The starting design is a nanobody set against a DUF7344 domain-containing protein from Halobacteriales. All structures and binding effects here are computed rather than measured.

Target: MVDRLFEAMSNTQRRRVLVALLERDSREDVPIPEAVHTGEKTLTGLRREMHHSHLPKLEAMGYVRWDQDSQTVTRGPQFEEIAPLLQLLLTNEDALPDEFP

Starting nanobody, numbered sequentially along its chain: QVQLVESGGGLVQPGGSLRLSCAASGSSVSLLLMGWYRQAPGEQRESVASMISSRYINYADSVKGRFTISRDNAKNTVALQMNSLKPEDTAVYYCHARNYTRGGEFDYWGQGTQVTVSS

Predicted structure:
């Protein structure tokens, strides 16, 4: 469990997806990559990374449910496992590098 | 137990402004996801704005550029500045707090304050 939490957190794109889910209503579908696109990568490039690496990994860990037809994510069955850690980090942002998430 | 009390609602003409305030007790607003929801008659309650820190603020598309959420940690309050108000902004506005704990997700709601935008 602890190793899974930190593995999920070890990549910027995965952290951005998790934060997007945390700050929204639990019923909201989050469009990926649009909701986490910062402009450093093209939408096409970011979509490819999400589809081939990050979303499969987050789904396998149980943190997201990925609907490939609609290109959205919702909270997975294990999201409550990681949500308190995310809240702790975000409410103590002075202790984090500026690049966080 | 977190308690939330809203104030600042009222009747305003289209194009006008209102500032809602939410006083919290039982926990610090700096430790929680704070937000504002609204509900118009016959509609579902919808998120308007949310804030977990000064860097992590989210707005509904319908209010972006017109509404601003802010917090005052010393007073333990959250505010919603509403500018360029439109008739479709008419609703009961609720202050909301969410705490993500290992025991589960807990949501806290104020009683609501009426905002009416009408000529």

The nanobody's CDR2 lies against the target's C-terminal stretch, with Ser53, Ser54 and Arg55 gathered around target Glu93. From CDR3, Tyr100 rests among target Leu22, Ala83 and Pro84, while Asn99 hydrogen-bonds to target Gln87. CDR1 and framework Tyr37 add contacts at target Glu23 and Asp25. Each candidate is compared with the baseline, the best design up to that point.

## Candidate 1: Y100M

It seems that Y100M is inconsequential for predicted binding. In CDR3, methionine loses the tyrosine's hydrogen bonds to target Arg75 and the Leu22 backbone, but still covers Ala83 and Pro84 and keeps the main-chain bond to Gln87. Those may be the contacts that matter. Tyr100 stays.

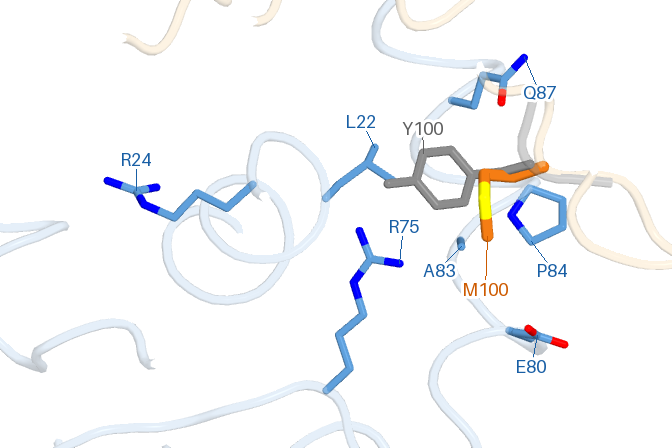
Y100M near target Leu22, Arg75, Ala83, Pro84 and Gln87, with the old side chain gray, the new one orange and target residues blue. The close-ups each come from a single predicted structure, whose polar contacts are dashed; the text goes by what most predictions agree on, which may be fewer bonds.

## Candidate 2: L31N

L31N, in CDR1, has a neutral influence on modelled binding. This position bonds to target Gln87 through its backbone, which asparagine does equally well. The baseline is unchanged.

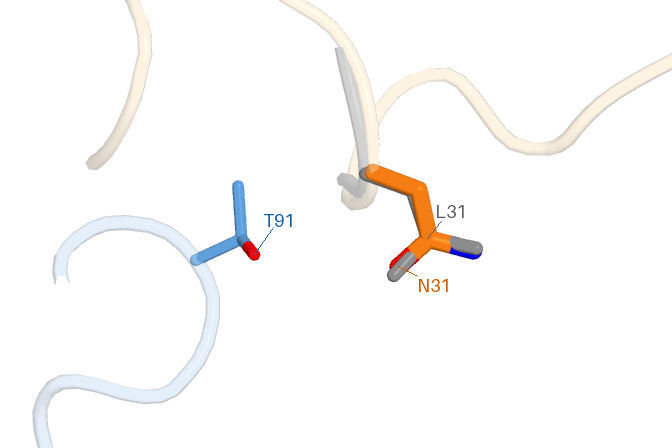
L31N beside target Thr91.

## Candidate 3: L33H

Introducing L33H into CDR1 decreases predicted affinity. Histidine leans on target Glu23 as leucine does, but contacts elsewhere fall away, including the bond from binder Arg98 to the target's Arg24 backbone. Perhaps the rigid, polar ring sits less comfortably and unsettles its neighbours. Leu33 is kept.

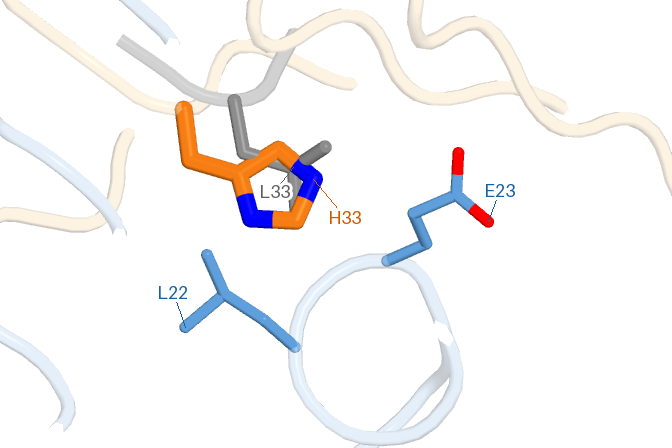
L33H with target Leu22 and Glu23.

## Candidate 4: R102Y

R102Y appears to improve binding in the model. At this CDR3 position, arginine only grazes target Met1 and Pro84. Tyrosine lies against Pro84 and hydrogen-bonds to the Glu81 backbone, plausibly because it offers both a flat face for proline and a hydroxyl for the main chain. This becomes the baseline.

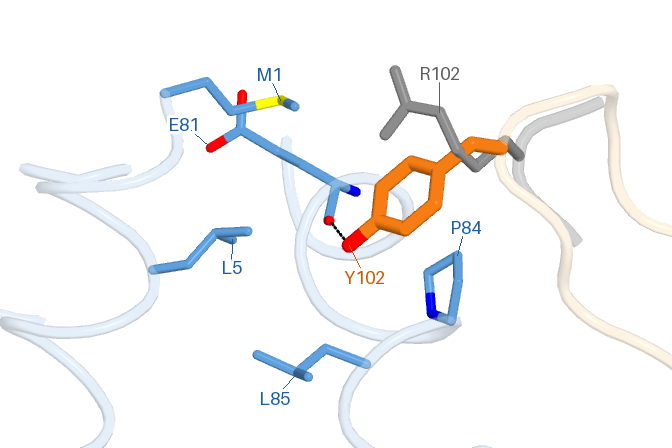
R102Y among target Met1, Glu81 and Pro84.

## Candidate 5: S54L+T101I

With S54L+T101I, predicted binding goes down sharply. Before and after, CDR2 position 54 hardly reaches target Glu93, and CDR3 position 101 hardly reaches target Pro84. The added hydrophobic bulk gains nothing, while binder Tyr102 loses its hold on target Glu81 and Pro84. That loss could explain the drop, though neither mutation can be singled out. Both are discarded.

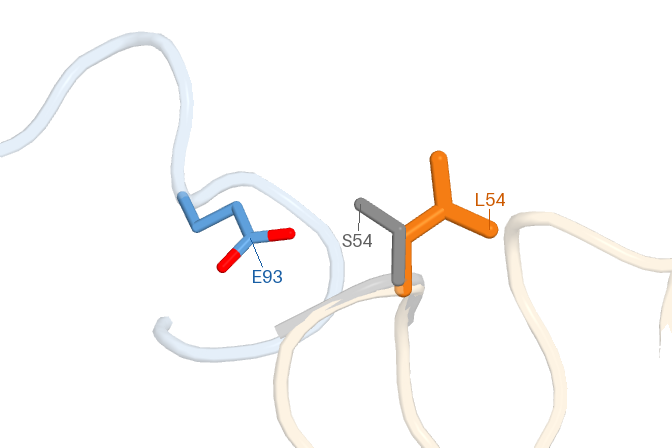
S54L near target Glu93.

## Candidate 6: L31T+E105S

Placed in the baseline, L31T+E105S seems favorable to computed binding. Thr31 preserves the backbone bond to target Gln87. In CDR3, Glu105, initially paired with target Arg75, now sits against target Glu80, and serine withdraws that negative charge. Relief of repulsion is a reasonable reading, but the mutations are not tested apart. Both carry forward.

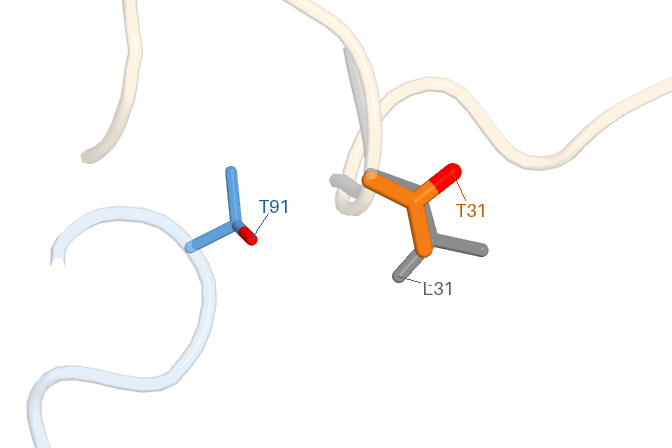
L31T beside target Thr91.

## Candidate 7: Y102R

Y102R within CDR3 strongly disfavors predicted binding. The restored arginine merely brushes target Met1, Glu81 and Pro84, giving up the ring's packing and the bond to the Glu81 backbone. Even beside a glutamate, positive charge seems a poor substitute for fit. Tyr102 stays.

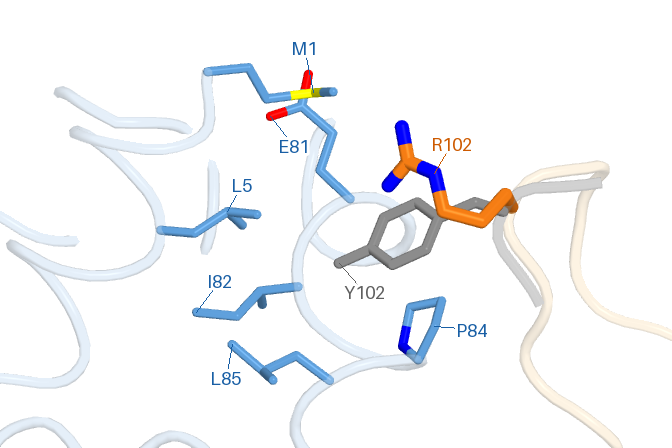
Y102R among target Met1, Glu81 and Pro84.

## Candidate 8: N99K

Introducing N99K greatly decreases modelled affinity. The CDR3 asparagine hydrogen-bonds to target Gln87, whereas the longer, more flexible lysine scarcely meets it. A new bond from binder Ser105 to target Glu80 does not compensate, suggesting that the short amide is well placed. Asn99 is retained.

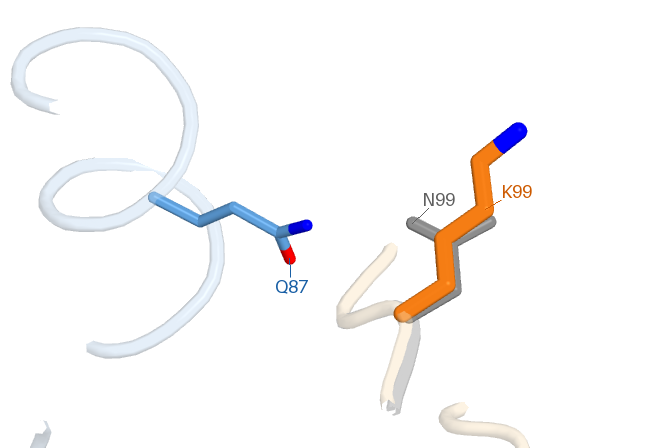
N99K opposite target Gln87.

## Candidate 9: Y102R+S105P

Y102R+S105P appears to impair predicted binding severely. Proline sits closer against target Glu80 than serine does, but arginine makes no lasting contact where tyrosine holds target Met1, Glu81 and Pro84. Since Y102R alone causes a large drop, this says little about proline. The baseline stands.

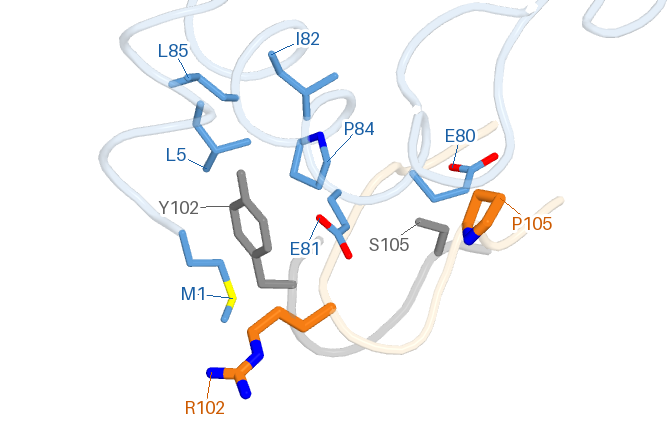
Y102R+S105P with target Met1, Glu80, Glu81 and Pro84.

## Candidate 10: N58H

With N58H, computed binding goes up. In CDR2, asparagine rests on target Arg24 alone, while the broader imidazole spans Glu23 and Arg24. Further along the loop, binder Ser53 gains a bond to the target's Leu90 backbone, and the Ser54 main chain bonds to target Glu93. The gain may therefore reflect better seating of the whole loop. His58 joins the baseline.

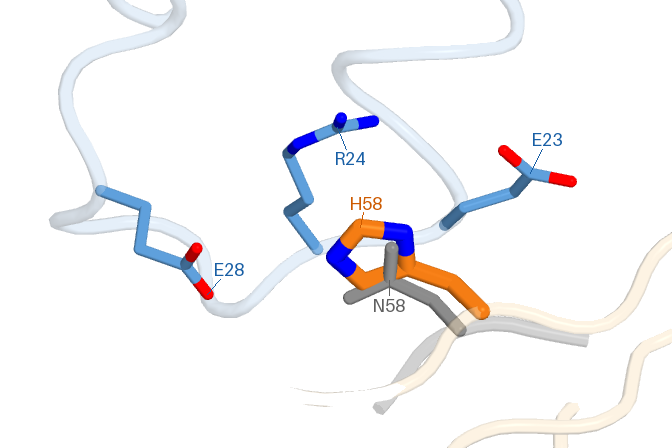
N58H near target Glu23, Arg24 and Glu28.

## Candidate 11: S105H

It seems that S105H makes little difference to predicted binding. Histidine reaches target Glu80 and hydrogen-bonds to it, where serine is barely in range. However, binder Arg98 loses its salt bridge to that same glutamate, and Tyr102 its bond to target Glu81, so gains and losses may cancel. Ser105 remains.

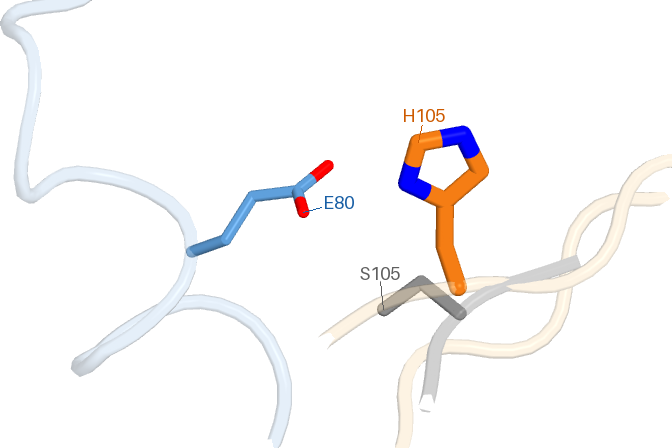
S105H beside target Glu80.

## Candidate 12: H58D

H58D within CDR2 disfavors modelled binding. Aspartate keeps the contact with target Glu23, loses Arg24 and brings a negative charge near Glu28. Binder Ser53 also lets go of the target's Leu90 backbone. Repulsion and reduced coverage probably both contribute, and His58 stays.

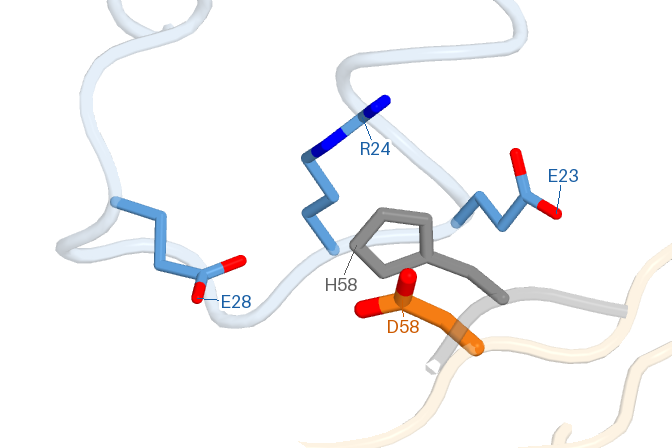
H58D near target Glu23, Arg24 and Glu28.

## Candidate 13: H58N+S105E

Introducing H58N+S105E lowers predicted affinity. Asparagine touches both target Glu23 and Arg24 this time, yet the Ser53 and Ser54 bonds that arrived with histidine disappear. Glu105 again crowds target Glu80 with like charge. Either reversal could contribute, and neither is kept.

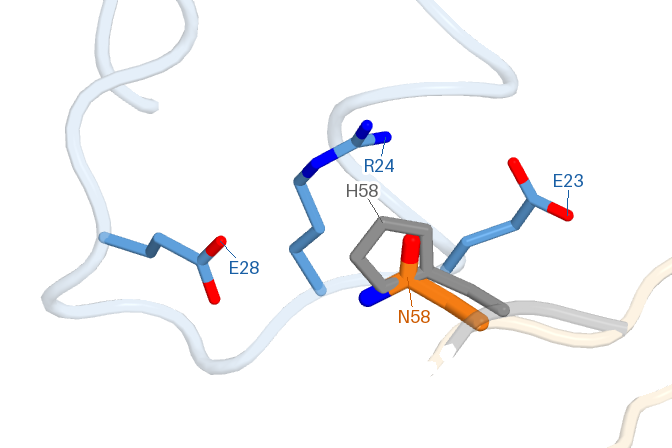
H58N near target Glu23, Arg24 and Glu28.

## Candidate 14: Y100H

Y100H appears to have little effect on computed binding. Histidine trades the hydrogen bond to target Arg75 for one to Glu80, while retaining contact with Leu22, Ala83 and Pro84 and the main-chain bond to Gln87. As with methionine, covering this patch seems to count for more than any particular side-chain bond. The baseline keeps Tyr100.

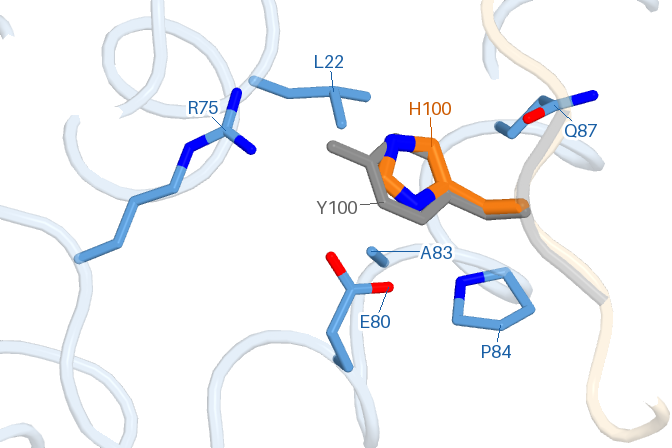
Y100H among target Leu22, Arg75, Glu80, Ala83, Pro84 and Gln87.

## Candidate 15: S53I

With S53I, predicted binding goes down. The CDR2 serine hydrogen-bonds to target Glu93 and the Leu90 backbone, whereas isoleucine can only press against Glu93. Binder Ser54 and Arg55 lose bonds to that glutamate too, and new ones from Tyr56 and His58 apparently fall short of replacing them. Ser53 stays.

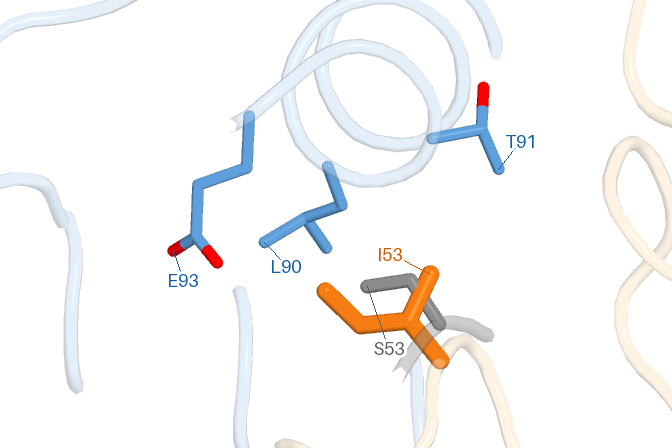
S53I with target Leu90, Thr91 and Glu93.

## Candidate 16: S53L

In the baseline, S53L seems highly unfavorable to modelled binding. Leucine contacts target Thr91 and Glu93, but the same hydrogen bonds vanish from binder positions 53 to 55. Both substitutions suggest that this site needs a small polar residue, though the contacts do not clearly explain why leucine fares worse. Ser53 is retained.

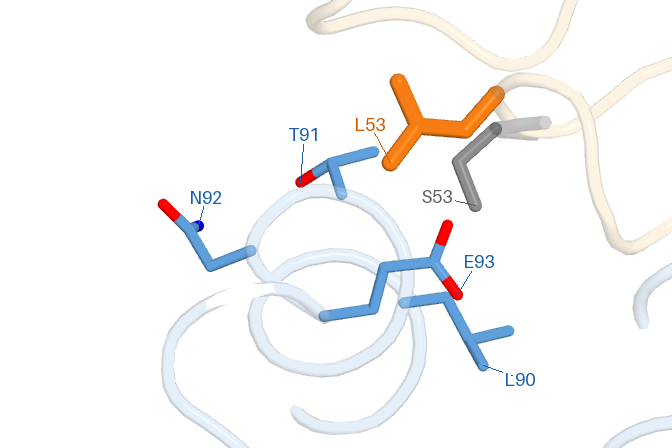
S53L with target Leu90, Thr91 and Glu93.

## The resulting design

The best design overall is candidate 10, carrying L31T+N58H+R102Y+E105S. It is predicted to bind far better than the start, and its interface is modelled with confidence.

Final nanobody: QVQLVESGGGLVQPGGSLRLSCAASGSSVSTLLMGWYRQAPGEQRESVASMISSRYIHYADSVKGRFTISRDNAKNTVALQMNSLKPEDTAVYYCHARNYTYGGSFDYWGQGTQVTVSS

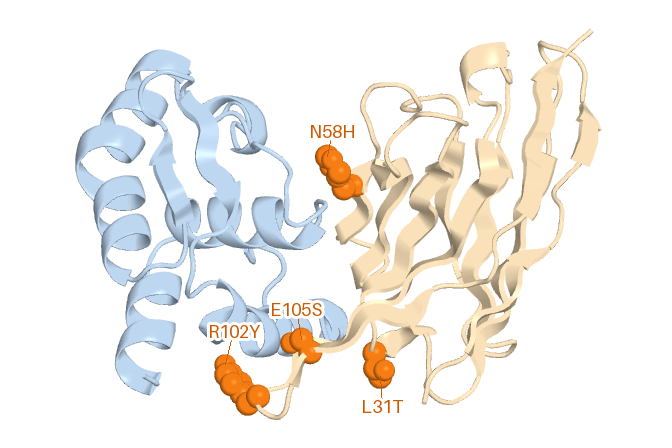
The final complex, with the target pale blue, the binder pale orange and side chains that differ from the start as orange spheres.

The predictions favor a binder that holds this target with both CDR2 and CDR3. In CDR2, they favor a small hydroxyl at position 53, within the network around target Glu93, and histidine at 58 across target Glu23 and Arg24. Binder Ile52 and Tyr56 cover target Leu90 throughout, although neither is varied.

In CDR3, they favor tyrosine at 102 against target Pro84 and the Glu81 backbone, and asparagine at 99 for target Gln87. Position 100 accepts tyrosine, methionine or histidine over target Ala83 and Pro84, and serine or histidine serves at 105. In CDR1, leucine is preferred to histidine at 33, while 31 works through its backbone and looks tolerant.

The changes to avoid are bulky aliphatic residues at 53, the hydrophobic pair at 54 and 101, and acids at 58 and probably 105, near target Glu28 and Glu80. Although this surface is rich in glutamates, lysine at 99 and arginine at 102 are both predicted to be costly, so well-placed hydrogen bonds and close fit seem to matter more than added positive charge.